# A minibinder against a bacterial PIN domain

The target is a bacterial PIN domain-containing protein, and the binder is a helical miniprotein of 94 residues. All structures and effects described here come from computational prediction, and none has been confirmed by experiment.

Target sequence: MTKIYLDTCCLNRPFDDQTQERVRLESEAVLAVLSRIERSEWSWAGSDVLTDEIEQTLDTQKLSRAKLLSGFIQENVEIGAREERRAKELQAAGFQLFDALHIACAESAKADVFLSTDDRLLKLAKRLSKRLRIRVENRLVWVEEMI

Starting design: NRRFINKLRLNTLKIEDAKAKYKAKGKDNEEKAREELNEVFKEGVAESVKLADKIGISPETVEEFFLKLLEAEDDEEEAEIVEKMEEIVEKASQ

Backbone model:
Amino acid sequence: MTKIYLDTCCLNRPFDDQTQERVRLESEAVLAVLSRIERSEWSWAGSDVLTDEIEQTLDTQKLSRAKLLSGFIQENVEIGAREERRAKELQAAGFQLFDALHIACAESAKADVFLSTDDRLLKLAKRLSKRLRIRVENRLVWVEEMI
Amino acid sequence: NRRFINKLRLNTLKIEDAKAKYKAKGKDNEEKAREELNEVFKEGVAESVKLADKIGISPETVEEFFLKLLEAEDDEEEAEIVEKMEEIVEKASQ
Repeated sequence: MTKIYLDTCCLNRPFDDQTQERVRLESEAVLAVLSRIERSEWSWAGSDVLTDEIEQTLDTQKLSRAKLLSGFIQENVEIGAREERRAKELQAAGFQLFDALHIACAESAKADVFLSTDDRLLKLAKRLSKRLRIRVENRLVWVEEMI
Repeated sequence: NRRFINKLRLNTLKIEDAKAKYKAKGKDNEEKAREELNEVFKEGVAESVKLADKIGISPETVEEFFLKLLEAEDDEEEAEIVEKMEEIVEKASQ
């Protein structure tokens, strides 16, 4: 079973302004991913980092939606010494703190992919791919490849 | 207790990151870096105090922990402070 790591920024895309074509395409990709998780074709690995980001969401509608969708998470990575050390290694390589934590947790879960829409993260992950133990990919690219 | 420990670990990492950015600041970024550190500290304390009340840990214990983290000079000192706090949390849970 394909295991994905999907963060909260990906969950809000379907509720963003859909007048931009890129936003619409990314929204369709997220819904396709969530549909496969709902049908148990793919599994969703979460983490303490994801939980924290959901809890810190200021927009109450986005918070409620993220909490509802997170109910499909099938396993959770706790942040321990291993994840902290790995995140510091990734920060030293240039990743921002929460990006580094997400990657560390996705690696600990042995996910097949960490799906993101953050272009800065995607570019850095591509440049440093030999330093990573997991594929970091745009969800449009992943959906086109796997669906 | 897991929720408190999780929040404590994440807030510790946020403070460490903000401290590193403050130490690495250039002249043009000093004010912004200091403001970020102050905000992360205040938010971390407030969040942790709320959860600590539910497990019988005093606000003063939480505040002392975060002040020690702020004043810590290196990674070894930070790790020792975190370890001692985790012991306190474990004992409070028994």

The binder lies against the target mainly through its first helix. Along one stretch, its Arg2, Lys7, Arg9 and Lys14 form salt bridges with the target's acidic Glu78, Asp52, Glu55 and Glu84, while its Asn6, Leu10 and Leu13 pack against the surface. Farther along, binder Glu16 pairs with target Lys88, and binder Asp17 hydrogen-bonds to target Gln91. From the second helix, Glu47 hydrogen-bonds to target Gln56.

Each step makes one or more substitutions in the binder and is compared with the working design, the best one so far.

## The second helix beside target Gln56

Step 1 changes Glu43 to His, at a second-helix position with no lasting target contact. Predicted binding is stronger, and His43 enters the working design. The histidine packs against target Gln56, while binder Glu47 loses its hydrogen bond to that residue and sits near the like charge of target Glu55. Replacing a carboxylate with a largely neutral ring probably suits this acidic neighborhood.

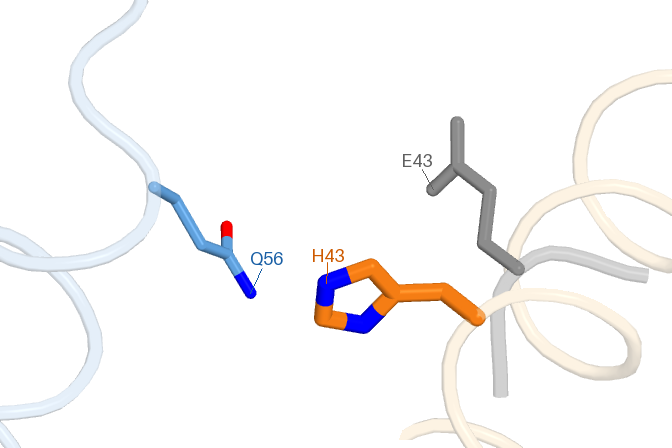
Glu43 to His beside target Gln56, with the old side chain in gray, the new one in orange and target residues in blue. In every panel, a dashed line is a polar contact in that particular model; the text follows the consensus of the predictions, so the two can differ.

## The first helix around target Asp52

Step 2 changes Lys14 to Leu. The lysine forms a salt bridge with target Asp52 and rests against target Phe98. The variant is a much poorer predicted binder, has no reliable placement on the target, and is dropped. Leucine could suit the aromatic ring, but on its own it offers Asp52 nothing in exchange for the lost polar partner.

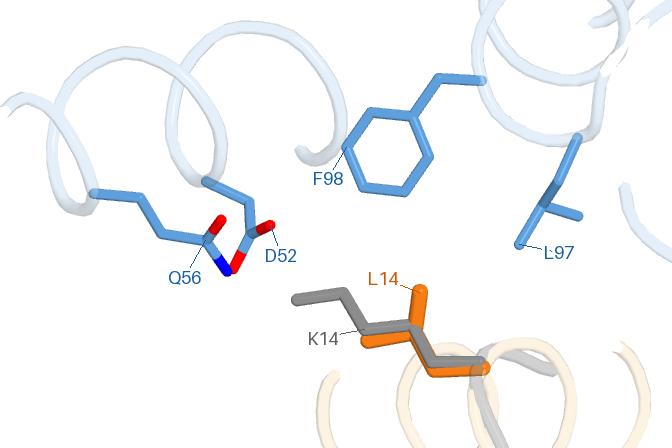
Lys14 to Leu, overlaid on the earlier pose, with target Asp52, Gln56, Leu97 and Phe98.

In step 3, Leu10 to Asn replaces a side chain that packs against target Asp52 and Ile79. Predicted binding is far weaker, so Leu10 stays. The variant's position is uncertain, but a short polar amide is plausibly a poor cover for the nonpolar surface of Ile79.

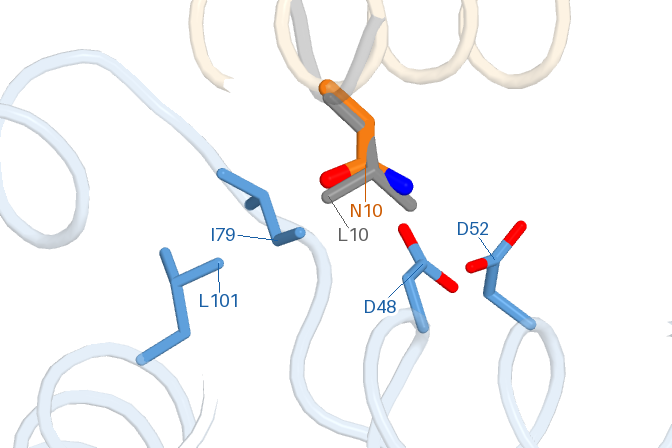
Leu10 to Asn, overlaid on the earlier pose, with target Asp48, Asp52, Ile79 and Leu101.

Step 4 takes Lys7 to Thr, at a position that forms salt bridges with target Asp52 and Glu55. The substitution is predicted to be strongly deleterious and is discarded. No dependable binding mode emerges. Threonine lacks lysine's reach and charge, and as a beta-branched residue it is also less comfortable in a helix.

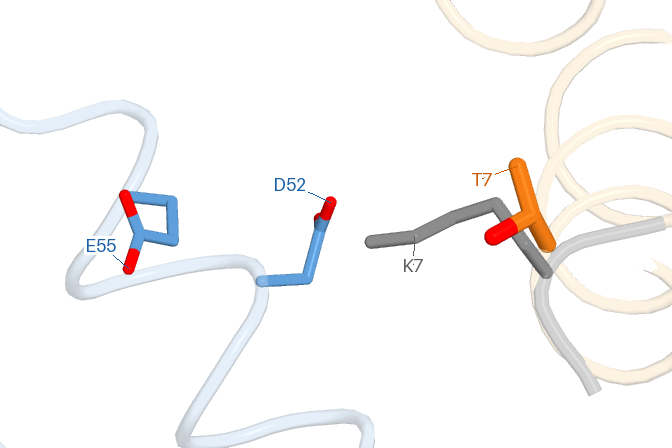
Lys7 to Thr near target Asp52 and Glu55.

Step 5 tries Lys14 to His, again replacing the lysine that touches target Asp52 and Phe98. Predicted binding is weaker, and the lysine remains. The complex is too uncertain to assign contacts. Histidine is polar, but being shorter and mostly uncharged, it probably cannot reproduce the pairing with Asp52.

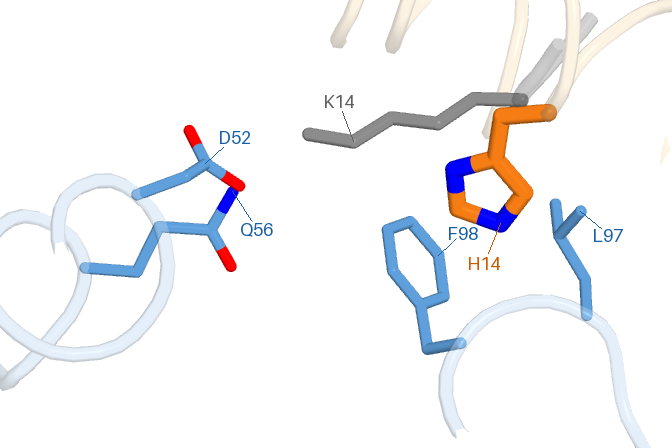
Lys14 to His among target Asp52, Gln56, Leu97 and Phe98.

Step 6, Lys14 to Gly, removes the side chain between target Asp52 and Phe98 altogether. The result is a much poorer predicted binder with no settled pose, and it is set aside. Glycine supplies neither charge nor packing and may loosen the helix.

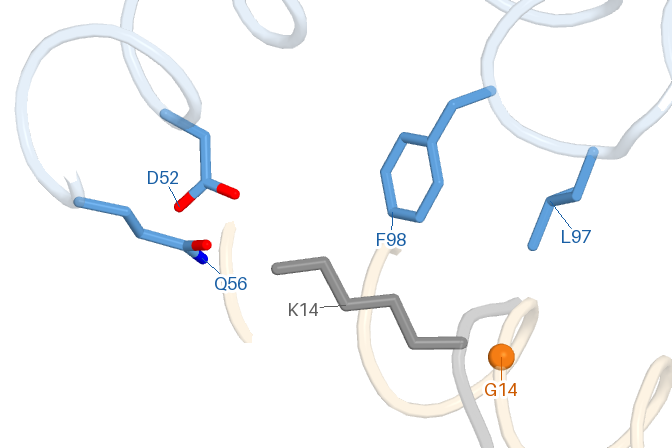
Lys14 to Gly among target Asp52, Gln56, Leu97 and Phe98.

Step 7 combines Arg9 to Gln with Leu10 to Gln. In the working design, the arginine lies against target Gly80 and the leucine against target Asp52 and Ile79. Together they are predicted to be strongly deleterious, and neither is kept. The binder cannot be placed with confidence. A polar residue at position 10 may be enough to explain this, as step 3 suggests, but the arginine's share is unknown.

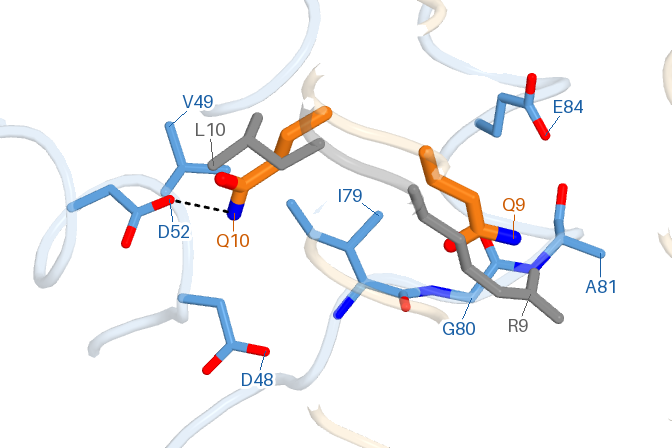
Arg9 to Gln and Leu10 to Gln with target Asp48, Val49, Asp52, Ile79, Gly80, Ala81 and Glu84.

## The first helix from target Ile79 to Phe98

Step 8 changes Leu13 to Met, where the leucine packs against target Glu84. Predicted binding is much stronger, and Met13 is carried forward. Methionine keeps that contact and also reaches target Leu97 and Leu101, while binder Arg9 gains packing against target Ile79 and Glu84. The longer, unbranched side chain seems to extend into a hydrophobic patch that leucine falls short of.

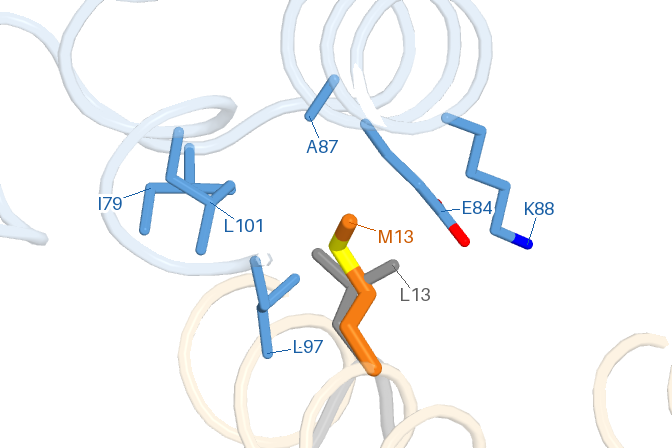
Leu13 to Met with target Ile79, Glu84, Ala87, Lys88, Leu97 and Leu101.

Step 9 brings together Arg9 to Asn, Leu10 to Val and Asp17 to Ser. Arg9 now hydrogen-bonds to the backbone of target Ile79, lies along Ile79, Gly80 and Ala81, and forms a salt bridge with target Glu84. Leu10 touches target Asp52 and Ile79, and Asp17 meets target Gln91 and Leu97. The variant is a far poorer predicted binder and is dropped. Its pose is unresolved. Every replacement is shorter than the original, so lost reach is a likely cause, though no single position can be blamed.

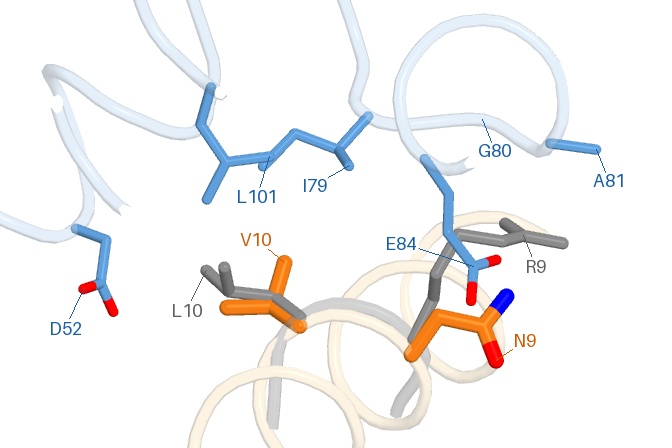
Arg9 to Asn and Leu10 to Val, overlaid on the earlier pose, with target Asp52, Ile79, Gly80, Ala81, Glu84 and Leu101.

Step 10 makes Asn11 to Gln, Lys14 to Leu and, in the second helix, Asn38 to Asp. Neither asparagine has a steady target contact, while Lys14 pairs with target Asp52 and packs against target Leu97 and Phe98. The combination is predicted to be beneficial, and all three join the working design.

Gln11 now hydrogen-bonds to target Asp52, Leu14 rests on target Phe98, and Asp38 makes no lasting contact. Binder Arg3 gains salt bridges with target Asp48 and Glu78, and binder Asn6 packs against Glu78, while Lys7 loses its bridges to Asp52 and Glu55. The contrast with step 2 suggests that leucine fits here once Gln11 takes over the polar contact with Asp52. However, Met13 and Asp38 have also arrived since then, so that explanation is not isolated.

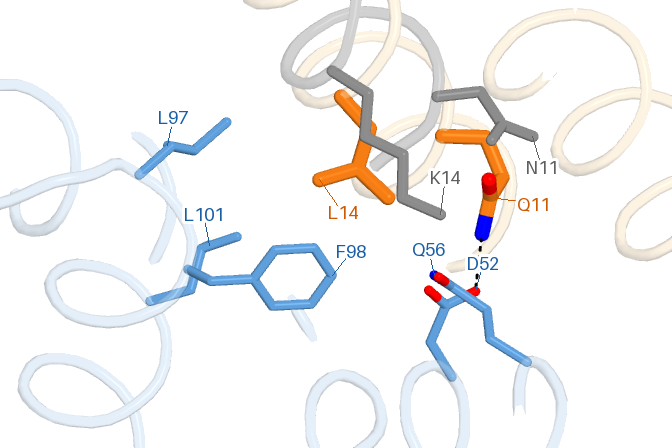
Asn11 to Gln and Lys14 to Leu with target Asp52, Gln56, Leu97, Phe98 and Leu101.

## The amino-terminal end and positions outside the interface

Step 11 pairs Arg3 to His with Lys42 to Asn. Arg3 forms salt bridges with target Asp48 and Glu78, whereas Lys42, in the second helix, has no steady contact. The pair is predicted to be neutral and is not adopted. His3 hydrogen-bonds to Glu78 and packs against it, and binder Lys7 picks up a salt bridge with Asp48, which may offset the arginine's loss. Asn42 stays out of the interface.

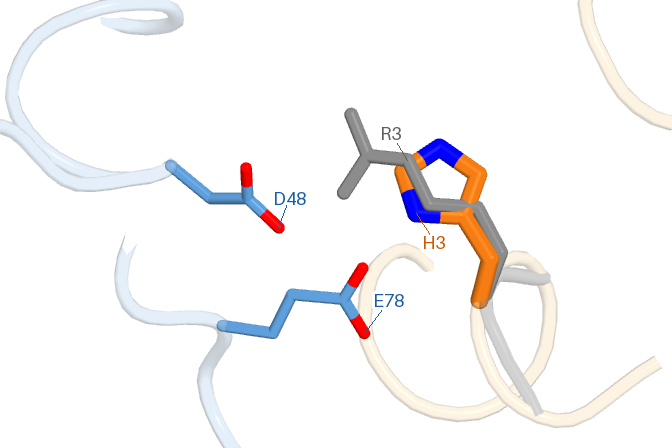
Arg3 to His near target Asp48 and Glu78.

Step 12 repeats Arg3 to His, replacing the partner of target Asp48 and Glu78, and adds Lys84 to Glu at a non-contacting position in the binder's fourth helix. Predicted binding is about the same, and the working design stands. His3 again meets Glu78, and Lys7 again pairs with Asp48. The new glutamate has no steady target contact, which may be why the charge reversal passes unnoticed.

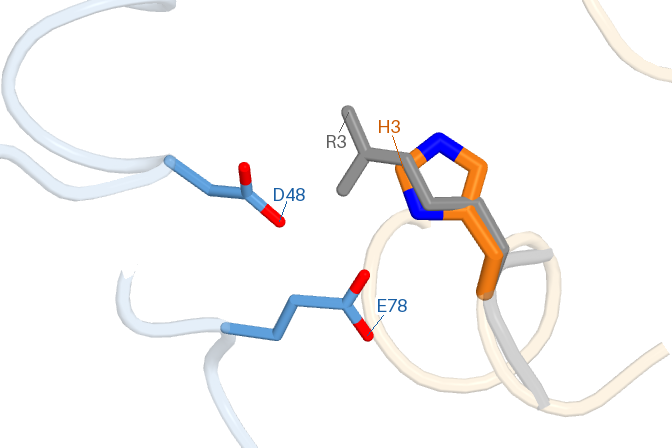
Arg3 to His, as modelled in step 12, with target Asp48 and Glu78.

Step 13 combines Arg3 to His, Lys42 to Asn and, in the third helix, Pro59 to Ala. Of the old residues, only Arg3 engages the target, at Asp48 and Glu78. The set is predicted to be neutral and is left behind. His3 bonds to Glu78 as before, and the other two remain out of contact. This time Lys7 only packs against Asp48, so a replacement salt bridge appears not to be essential.

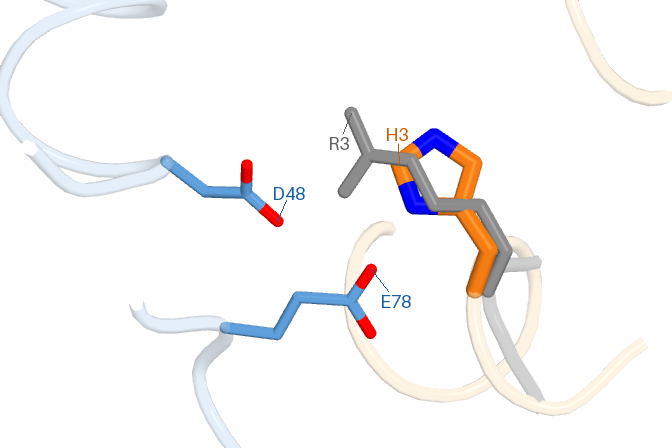
Arg3 to His, as modelled in step 13, with target Asp48 and Glu78.

Step 14 changes Ile88 to Glu in the fourth helix, where the isoleucine has no lasting target contact. Predicted binding is essentially unchanged, and Ile88 is retained. The glutamate also lies away from the target, which probably explains the tolerance, though this says little about the stability of the binder's fold.

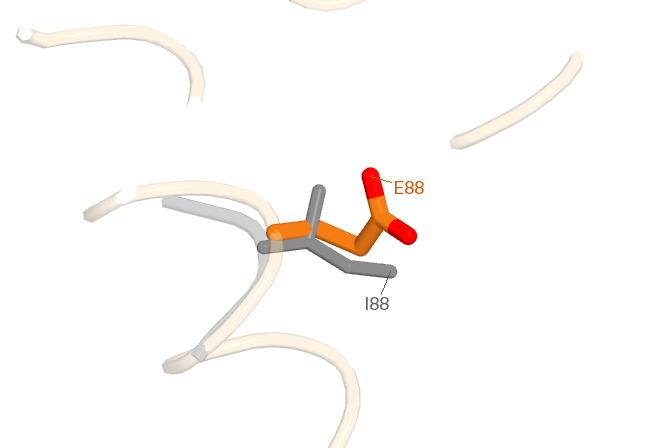
Ile88 to Glu, with no target residue close enough to be drawn.

## Along the first and second helices

Step 15 introduces Arg9 to Tyr, Leu10 to Phe and Glu47 to Arg. Arg9 lies along target Ile79 to Ala81 and pairs with target Glu84, Leu10 touches target Asp48, Asp52 and Ile79, and Glu47 sits near the like charges of target Asp52 and Glu55. Predicted binding is far weaker, and all three are discarded. No trustworthy pose results. The aromatic rings may crowd the interface, and tyrosine cannot keep the salt bridge. Any benefit from reversing the charge at position 47 would be hidden.

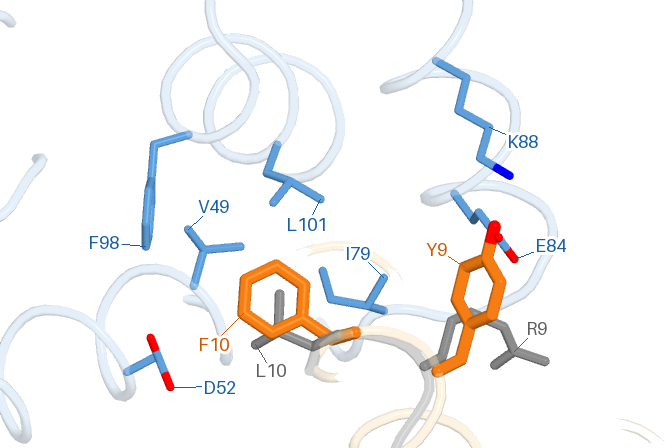
Arg9 to Tyr and Leu10 to Phe, overlaid on the earlier pose, with target Val49, Asp52, Ile79, Glu84, Lys88, Phe98 and Leu101.

Step 16 makes Arg2 to Glu and Ser48 to Val. By now Arg2 only grazes target Glu78, and binder Ser48, in the second helix, has no steady contact. The variant is a better predicted binder, and both substitutions are kept. Glu2 likewise just brushes Glu78, Val48 stays out of contact, and binder Arg3 gains packing against Glu78. These small shifts do not clearly explain the gain.

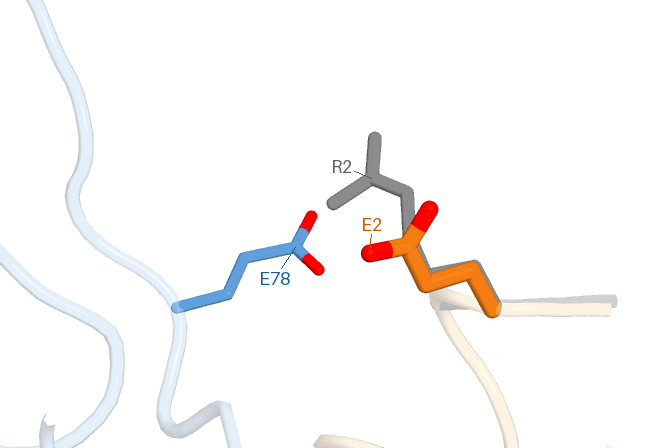
Arg2 to Glu near target Glu78.

Step 17 joins Arg3 to His with Leu14 to Ile. The arginine engages target Asp48 and Glu78, and the leucine packs against target Phe98. The pair is predicted to be neutral, so the working design is unchanged. His3 bonds to Glu78, and Lys7 pairs with Asp48. Ile14 touches target Leu97 as well as Phe98, but Met13 loses Leu97, so packing seems to be redistributed without a net gain.

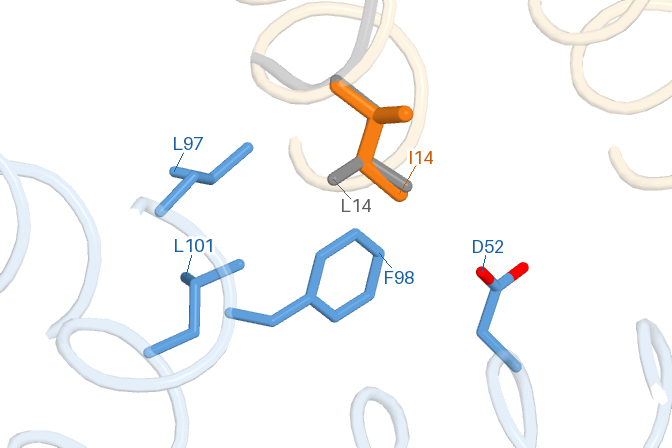
Leu14 to Ile with target Asp52, Leu97, Phe98 and Leu101.

Step 18 tests Lys7 to Phe with Asp74 to Ser. Lys7 makes only a glancing contact with target Asp48, and Asp74, in a binder loop, has no steady one. Predicted binding is weaker, and neither is kept. Phe7 also just skims Asp48, Ser74 remains out of contact, Arg3 loses its packing against target Glu78, and Glu47 trades target Asp52 for Glu55 as its like-charged neighbor. Removing a positive charge beside an acidic surface may be costly, as in step 4, though the two substitutions are not separated.

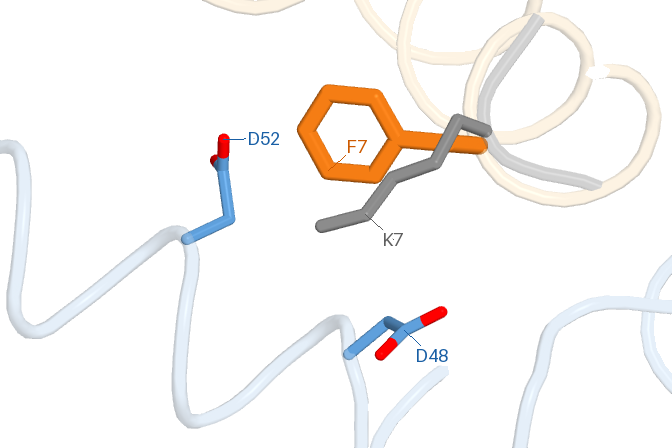
Lys7 to Phe near target Asp48 and Asp52.

## The complex and what the target favors

The best design overall comes from step 16. It carries Arg2 to Glu, Asn11 to Gln, Leu13 to Met, Lys14 to Leu, Asn38 to Asp, Glu43 to His and Ser48 to Val. Its interface is modelled with confidence, and its predicted binding is much stronger than that of the starting design.

Final design: NERFINKLRLQTMLIEDAKAKYKAKGKDNEEKAREELDEVFKHGVAEVVKLADKIGISPETVEEFFLKLLEAEDDEEEAEIVEKMEEIVEKASQ

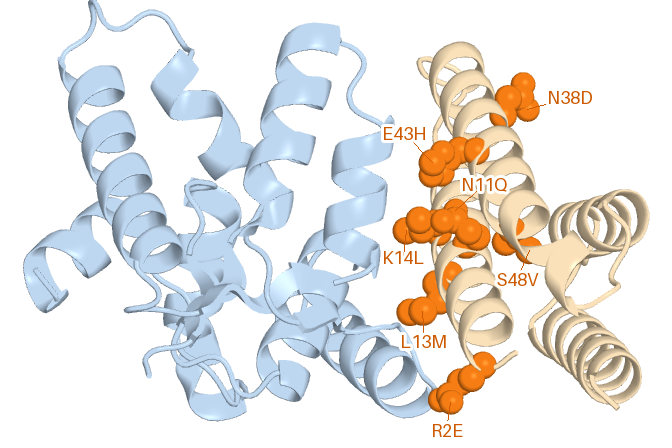
The whole final complex, with the target in pale blue, the binder in pale orange and side chains that differ from the start as orange spheres.

The predictions favor a helix that sets nonpolar side chains on the target's hydrophobic patches and polar or positive ones beside its carboxylates. Binder Leu10 covers target Val49 and Ile79, and Met13 reaches target Leu97 and Leu101, the largest predicted gain from a lone substitution. Leucine or isoleucine at position 14 suits target Phe98 in designs where Gln11 hydrogen-bonds to target Asp52.

Around this core, binder Arg9 engages target Glu84 and the Ile79 backbone, although it is never varied alone. Position 3 accepts arginine or histidine facing target Glu78, which Asn6 also bonds to, and Asp17 meets target Gln91. In the second helix, the predictions prefer histidine to glutamate at position 43, where it finally contacts target Asp52 and Gln56.

The predictions argue against a polar residue at position 10, against shortening or bulking up positions 9 and 10 together, and against replacing Lys14 without supplying another partner for target Asp52. They also favor keeping lysine at position 7 over threonine or, less certainly, phenylalanine.